# A nanobody interface with a pyridoxamine 5'-phosphate oxidase family protein

The starting design is a 118-residue nanobody that sits across a helix and neighbouring strands and loops of its target, a pyridoxamine 5'-phosphate oxidase family protein. All structures and outcomes here come from computation, not measurement.

Target sequence: MTTTPMPVLEELSAAEALRLMAGVPVGRVVFTEGALPAIRPVHFVLDDGGIVFRIVGAQRLADGLHNTVVAFQTDEYQADRGDGWTVTATGHATRITDQDEIARLARQLPLPWSDRGHMFRIEPELVTGRRLTR

Starting nanobody, numbered sequentially along the chain: QVQLVESGGGLVQAGGSLRLSCVVSGSIKSVIFQGWYRQAPGKQRELVAAITGRGRTYYVDSVKGRFTISKDNAKKTVYLQMNSLKPEDTADYFCNLLSINGEFYDVWGQGTQVTVSS

This is the structural model for those sequences.
Amino acid sequence: MTTTPMPVLEELSAAEALRLMAGVPVGRVVFTEGALPAIRPVHFVLDDGGIVFRIVGAQRLADGLHNTVVAFQTDEYQADRGDGWTVTATGHATRITDQDEIARLARQLPLPWSDRGHMFRIEPELVTGRRLTR
Amino acid sequence: QVQLVESGGGLVQAGGSLRLSCVVSGSIKSVIFQGWYRQAPGKQRELVAAITGRGRTYYVDSVKGRFTISKDNAKKTVYLQMNSLKPEDTADYFCNLLSINGEFYDVWGQGTQVTVSS
């Protein structure tokens, strides 16, 4: 008879959390829209430690997100092994408008870019996370 | 090819100070962070301090107010100023760089020993 070792739940440092985020291509932007919480899955990259993503929507959406506090969540779970991690970053989202920066960053994003998206950067002012390890 | 070389470790009495340096060789374009980790005998490696490419710093609670991470981009060097050293700070200290330079790089130095005597 064998027993599976109990996984160790540990809180992640900000640096460990950023390292884990760098290894996945998709996260979720969490923000307020019309007094309700909204969640958008987006492809993203880390650039100089900032979270860069595109979000499709009307200009009003982009104007409403600029200089607001948002959350950004990433994770990876292996349910069959009972291990994984989750990371949440919280910080101000600012629109990227410099065309050279947009072109440089667009080449790093894995999905085809349409001309209709707005590019944003989240400064990760608070970074938290947890890891289950065996 | 990116390499990291640490220096500045040594033996110091409790209450003393040391400054660790980490020199980066090679070309890097987008730095996610540079960090200092430490590992005491029989313990897991732990973060001490990190600085992002945009300059935001993070510290483990046990070193806040005593340690300062900084960088000099012209010299491609990251520093860890360690003040008010305690015997508990005794460990091997490792520099780390996480960057994207067309490819993903997670690079570690060889380490430098810090020993704090009481």

The binder's CDR1 and CDR2 loops meet the target segment from Leu46 to Gly49, and CDR2 residues Arg54 and Arg56 form salt bridges with target Glu123. On the helix, target Arg19 is surrounded by binder Phe33, Tyr37, Asn96, Leu98 and Asp106. Each variant introduces mutations into the best binder so far, called the reference, and is compared with it.

## CDR2 and the edges of the site

The variant combining arginine 54 to methionine with tyrosine 58 to asparagine is predicted to be far less able to bind the target. In the reference, Arg54 pairs with target Glu123, while Tyr58 lies against target Ala14 and Leu18 and hydrogen-bonds to the Pro124 backbone. The variant has no reliable pose. Losing either the charge or the ring could be responsible.

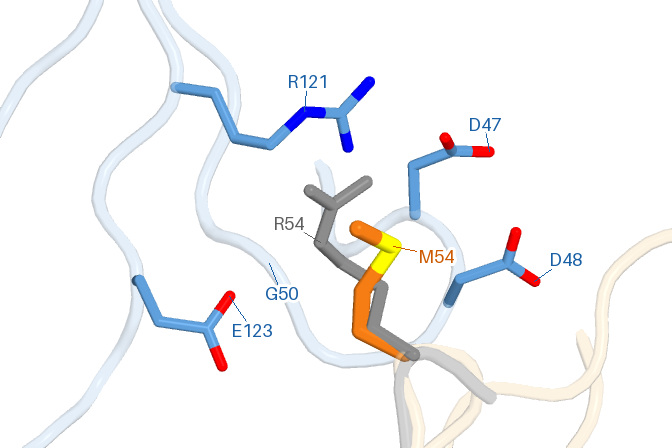
Arginine 54 to methionine, overlaid on the reference pose, with the old side chain gray, the new one orange and target residues, including Asp48, Arg121 and Glu123, blue. Throughout, dashed lines are the polar contacts of just the one model drawn; the description keeps to bonds found in a majority of the models.

It would seem that valine 31 to isoleucine, together with phenylalanine 104 to tyrosine, leaves predicted affinity higher, and this variant becomes the reference. Ile31 in CDR1 keeps part of the backbone bonding to target Asp48, and Tyr104 in CDR3 rests on target Ala22 as phenylalanine does. Binder Ser30 loses its bond to target Asp47, and binder Phe33 its contact with target Arg19. These changes do not explain the gain.

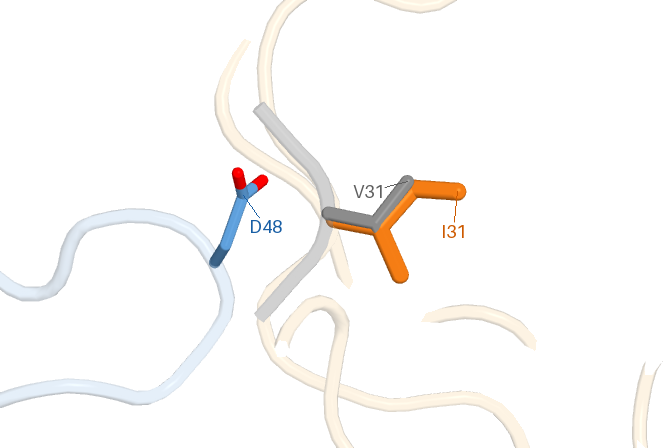
Valine 31 to isoleucine beside target Asp48.

With serine 30 to asparagine, modelled affinity probably rises far above the reference, and the mutation is carried forward. Serine hydrogen-bonds to the backbone of target Asp48, whereas the longer amide also reaches that of Leu46, plausibly fastening CDR1 more firmly. Meanwhile, target Glu123 gains packing from binder Arg54 and loses its salt bridge with binder Arg56.

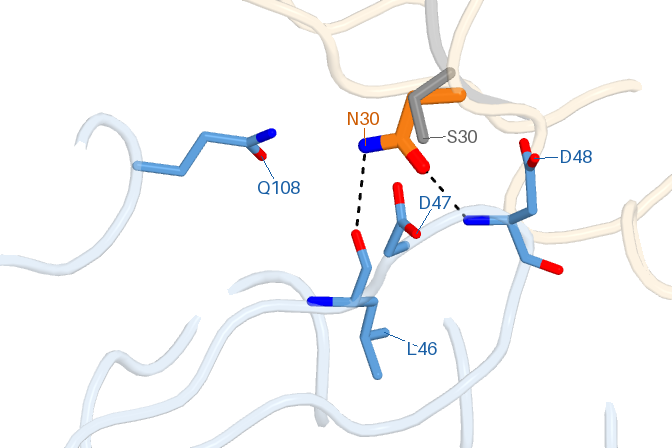
Serine 30 to asparagine with target Leu46, Asp47 and Asp48.

According to the prediction, the tyrosine 58 to phenylalanine variant binds about as well as the reference, which is retained. The ring still lies against target Ala14 and Val127, its partners in the current reference. The hydrogen bond to the target Pro124 backbone disappears with the hydroxyl, so it appears to contribute little.

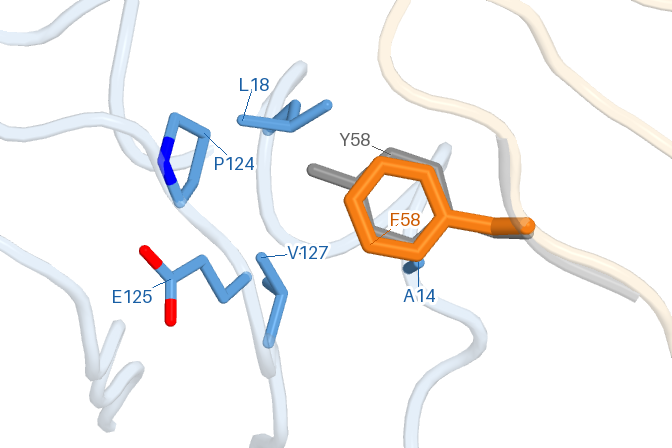
Tyrosine 58 to phenylalanine among target Ala14, Pro124 and Val127.

## CDR1 and the contacts around the target helix

Reverting isoleucine 31 to valine is expected to leave the binder just as able to bind, and Ile31 stays. Both residues bond to target Asp48 through their backbone, which needs no particular side chain. This hints that Tyr104 accounts for the earlier paired gain, although Asn30 has since changed the background.

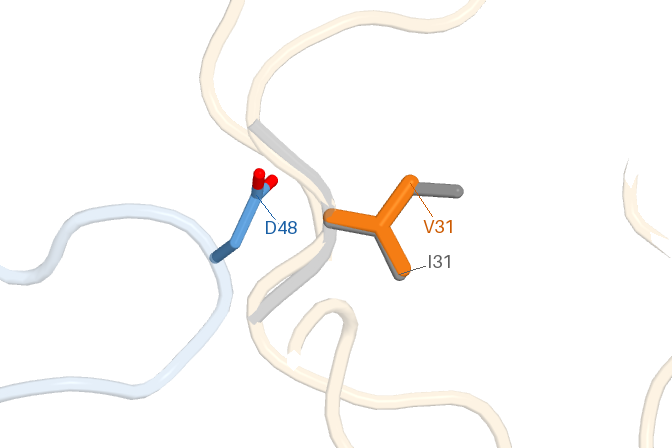
Isoleucine 31 to valine beside target Asp48.

Isoleucine 32 to asparagine with leucine 98 to aspartate would seem to leave computed affinity far lower. Ile32 normally packs against target Leu46, and Leu98 against target Arg19, but this variant cannot be placed with confidence. Both mutations put polar groups where hydrocarbon meets the target, and their effects cannot be separated here.

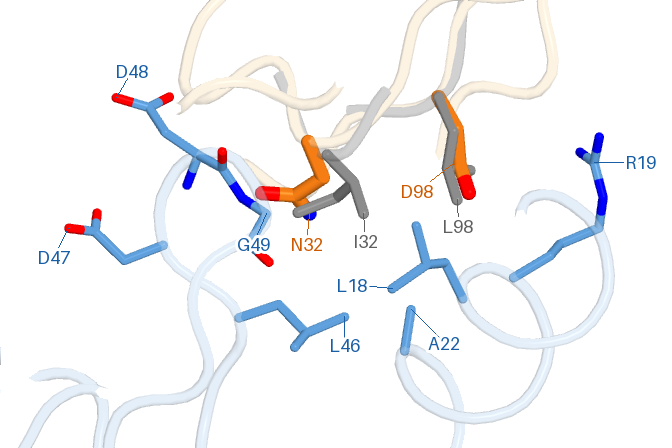
Isoleucine 32 to asparagine and leucine 98 to aspartate, overlaid on the reference pose near target Leu46 and Arg19.

With isoleucine 32 to valine and phenylalanine 33 to tyrosine, predicted affinity probably stays level, and neither is adopted. Val32 still touches target Leu46. Tyr33 keeps its ring on target Ala15 and Leu18 and trades packing against Arg19 for a hydrogen bond. Binder Tyr37 and Asn96 lose their bonds to that arginine, while binder Tyr104 gains contacts with target Ala22 and Gly23, so gains and losses may cancel.

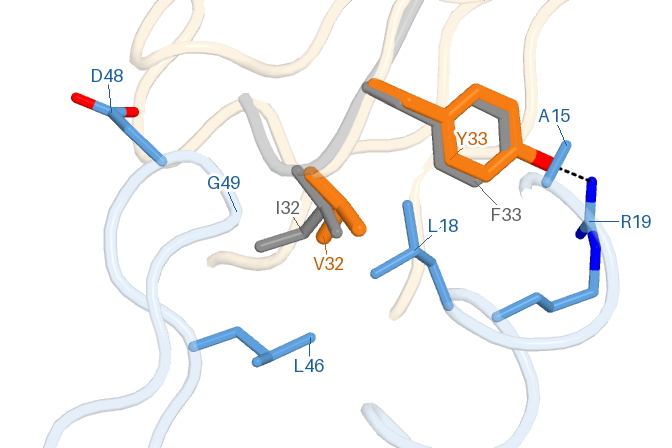
Isoleucine 32 to valine and phenylalanine 33 to tyrosine with target Ala15, Leu18, Arg19 and Leu46.

According to the prediction, the phenylalanine 33 to glutamate variant binds far worse than the reference. Phenylalanine covers target Ala15, Leu18 and Arg19, and its replacement yields no dependable pose. Although glutamate could in principle pair with the arginine, burying a carboxylate on this largely nonpolar patch is likely to cost more than it returns.

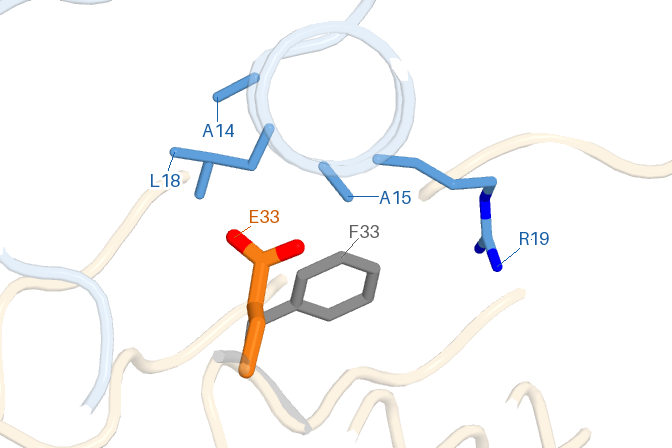
Phenylalanine 33 to glutamate, overlaid on the reference pose near target Ala15, Leu18 and Arg19.

The leucine 98 to glutamate variant is predicted to be far less able to bind. Leucine lies along target Arg19, and with glutamate no convincing complex emerges. That arginine already has a salt bridge to binder Asp106, so it may need nonpolar cover more than another acid.

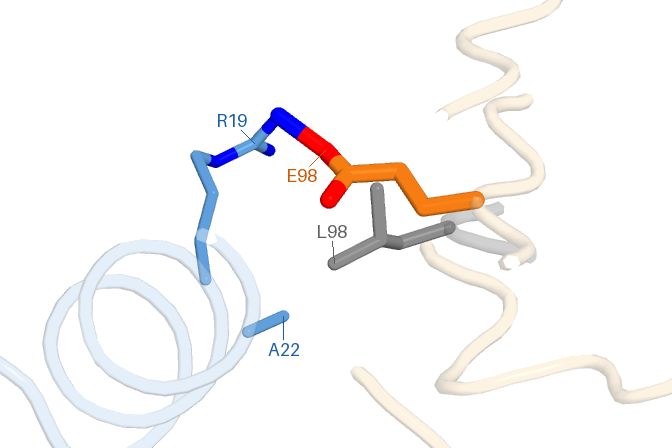
Leucine 98 to glutamate near target Arg19 and Ala22.

It would seem that isoleucine 32 to alanine, combined with tyrosine 104 to phenylalanine, leaves modelled affinity far lower. The resulting pose is uncertain. Tyr104 only grazes target Arg19 in this reference, whereas Ile32 packs against target Leu46. Shrinking Ile32 is therefore the likelier cause, though it is not tested alone.

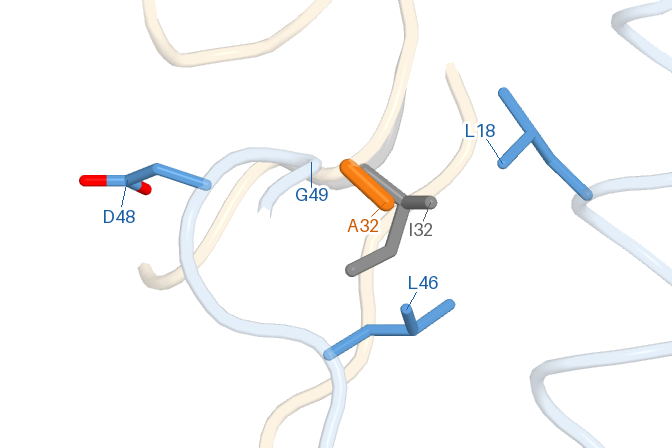
Isoleucine 32 to alanine near target Leu18 and Leu46.

## CDR2 near target Glu123, with the flanking loops

With arginine 54 to tyrosine, predicted affinity probably sinks far below the reference. Tyrosine keeps the backbone bond to target Asp48, packs against Gly49, Gly50, Glu123 and Pro124, and bonds to the Pro124 backbone. However, the salt bridge to target Glu123 is gone, and binder Ile31 and Thr52 lose their contacts with target Asp48 and Gly49. The new packing apparently cannot make up for these losses.

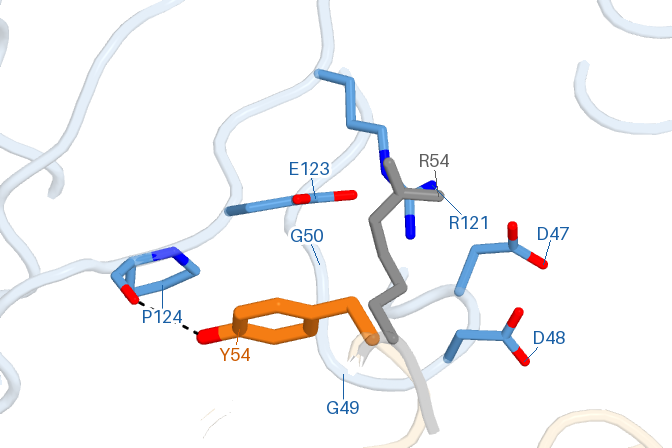
Arginine 54 to tyrosine among target Asp48, Gly49, Glu123 and Pro124.

According to the prediction, the variant pairing tyrosine 58 to leucine with isoleucine 100 to arginine binds far worse than the reference. It removes the ring lying on target Ala14 and Val127 and puts a charge where Ile100 meets target Ala22. Either could spoil nonpolar packing, but there is no trustworthy pose to distinguish them.

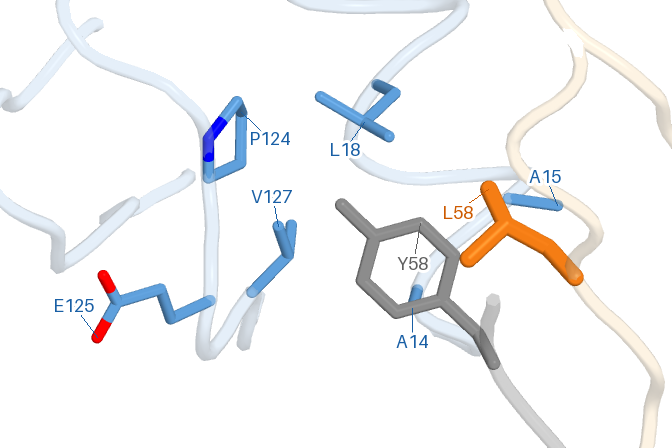
Tyrosine 58 to leucine near target Ala14, Pro124 and Val127.

Arginine 54 to valine with tyrosine 104 to aspartate is expected to leave the binder far less able to bind. No clear binding arrangement is found. Valine cannot form the salt bridge to target Glu123, and aspartate replaces a ring that only brushes target Arg19. The result fits a need for Arg54 without ruling out harm from Asp104.

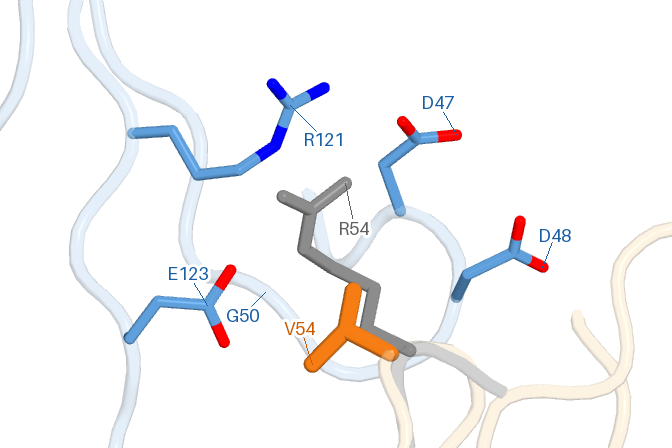
Arginine 54 to valine, overlaid on the reference pose near target Asp48, Arg121 and Glu123.

Isoleucine 31 to lysine would seem to leave computed affinity where it was, so the reference stands. The backbone bond to target Asp48 persists, and binder Tyr58 gains contact with target Leu18. Tolerance of a long, charged residue suggests that the side chain at position 31 faces solvent.

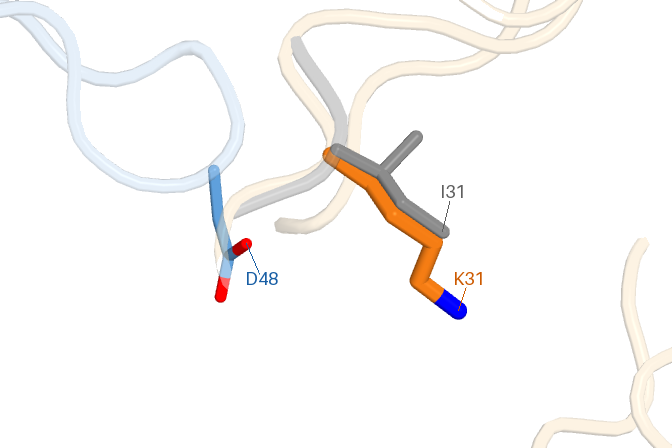
Isoleucine 31 to lysine beside target Asp48.

## Side-chain packing in CDR3 and CDR2

With leucine 98 to phenylalanine, modelled affinity probably rises above the reference, and this variant takes its place. Phe98 keeps the contact with target Arg19 and extends to Ala22. Binder Tyr104 now also packs against that alanine and hydrogen-bonds to its backbone. The broad ring plausibly covers the helix better, and aromatic faces generally suit arginine.

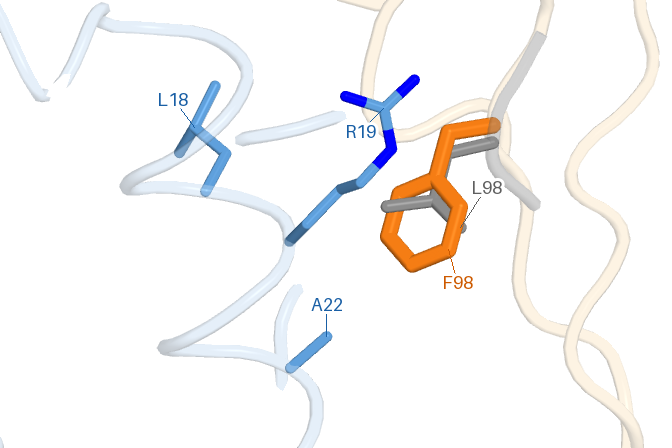
Leucine 98 to phenylalanine with target Leu18, Arg19 and Ala22.

According to the prediction, the tyrosine 104 to leucine variant binds much like the reference, and Tyr104 is kept. Leucine loses the hydrogen bond to the target Ala22 backbone and scarcely reaches that residue. Those contacts thus seem dispensable, suggesting that the preceding gain comes mainly from Phe98's own packing.

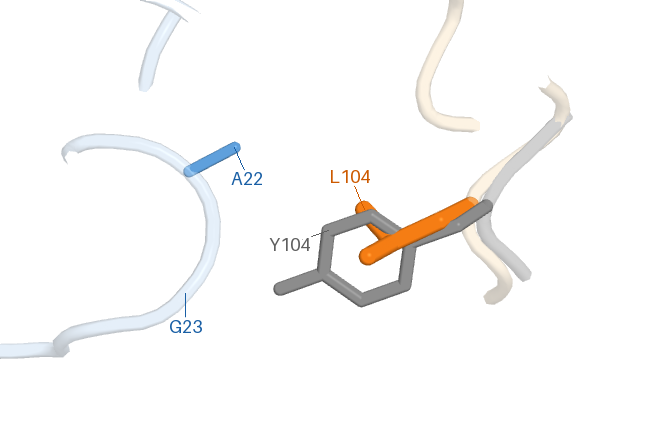
Tyrosine 104 to leucine near target Ala22 and Gly23.

The variant combining arginine 54 to tyrosine with tyrosine 58 to leucine is predicted to be far less able to bind. Tyr54 again exchanges the salt bridge to target Glu123 for packing, and binder Ile31 and Thr52 again lose their contacts. Leu58 touches target Ala14 but no longer Val127 or Pro124. Because Tyr54 alone causes a large predicted loss, the cost of Leu58 remains unclear.

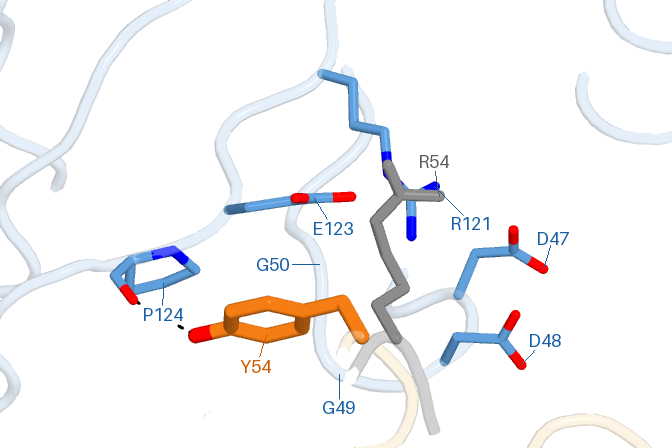
Arginine 54 to tyrosine with target Asp48, Gly50, Glu123 and Pro124.

## The interface as a whole

The best design carries serine 30 to asparagine, valine 31 to isoleucine, leucine 98 to phenylalanine and phenylalanine 104 to tyrosine. Its interface is confidently modelled, and it is predicted to bind far better than the starting nanobody.

Final sequence: QVQLVESGGGLVQAGGSLRLSCVVSGSIKNIIFQGWYRQAPGKQRELVAAITGRGRTYYVDSVKGRFTISKDNAKKTVYLQMNSLKPEDTADYFCNLFSINGEYYDVWGQGTQVTVSS

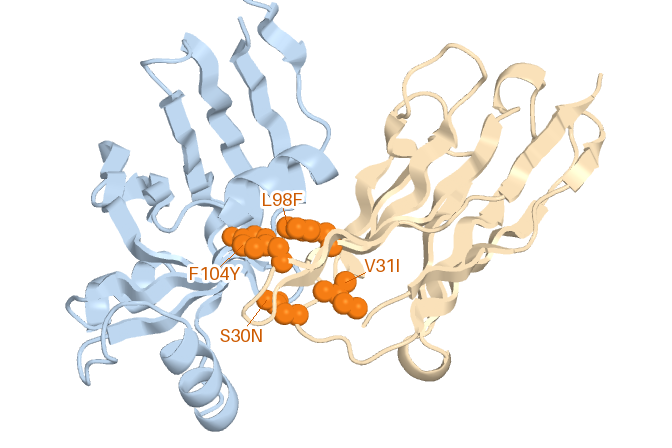
The final complex, with the target pale blue, the binder pale orange and side chains that differ from the start as orange spheres.

Along the target's Leu46 to Gly49 segment, the predictions favor asparagine at binder position 30, bonding to the backbone, and a branched hydrophobic residue, isoleucine or valine, at 32. Opposite target Glu123, they favor arginine at 54. Over the helix, they favor aromatic rings: phenylalanine at 98, and phenylalanine or tyrosine at 33 and 58, although ring removal at 58 is never tested alone.

Binder position 31 accepts valine, isoleucine or lysine, and 104 accepts leucine alongside Phe98. The predictions argue against acids at 33 or 98, despite nearby target Arg19, and against giving up the charge at 54. Less directly, paired mutations also caution against a small or polar residue at 32 and arginine at 100.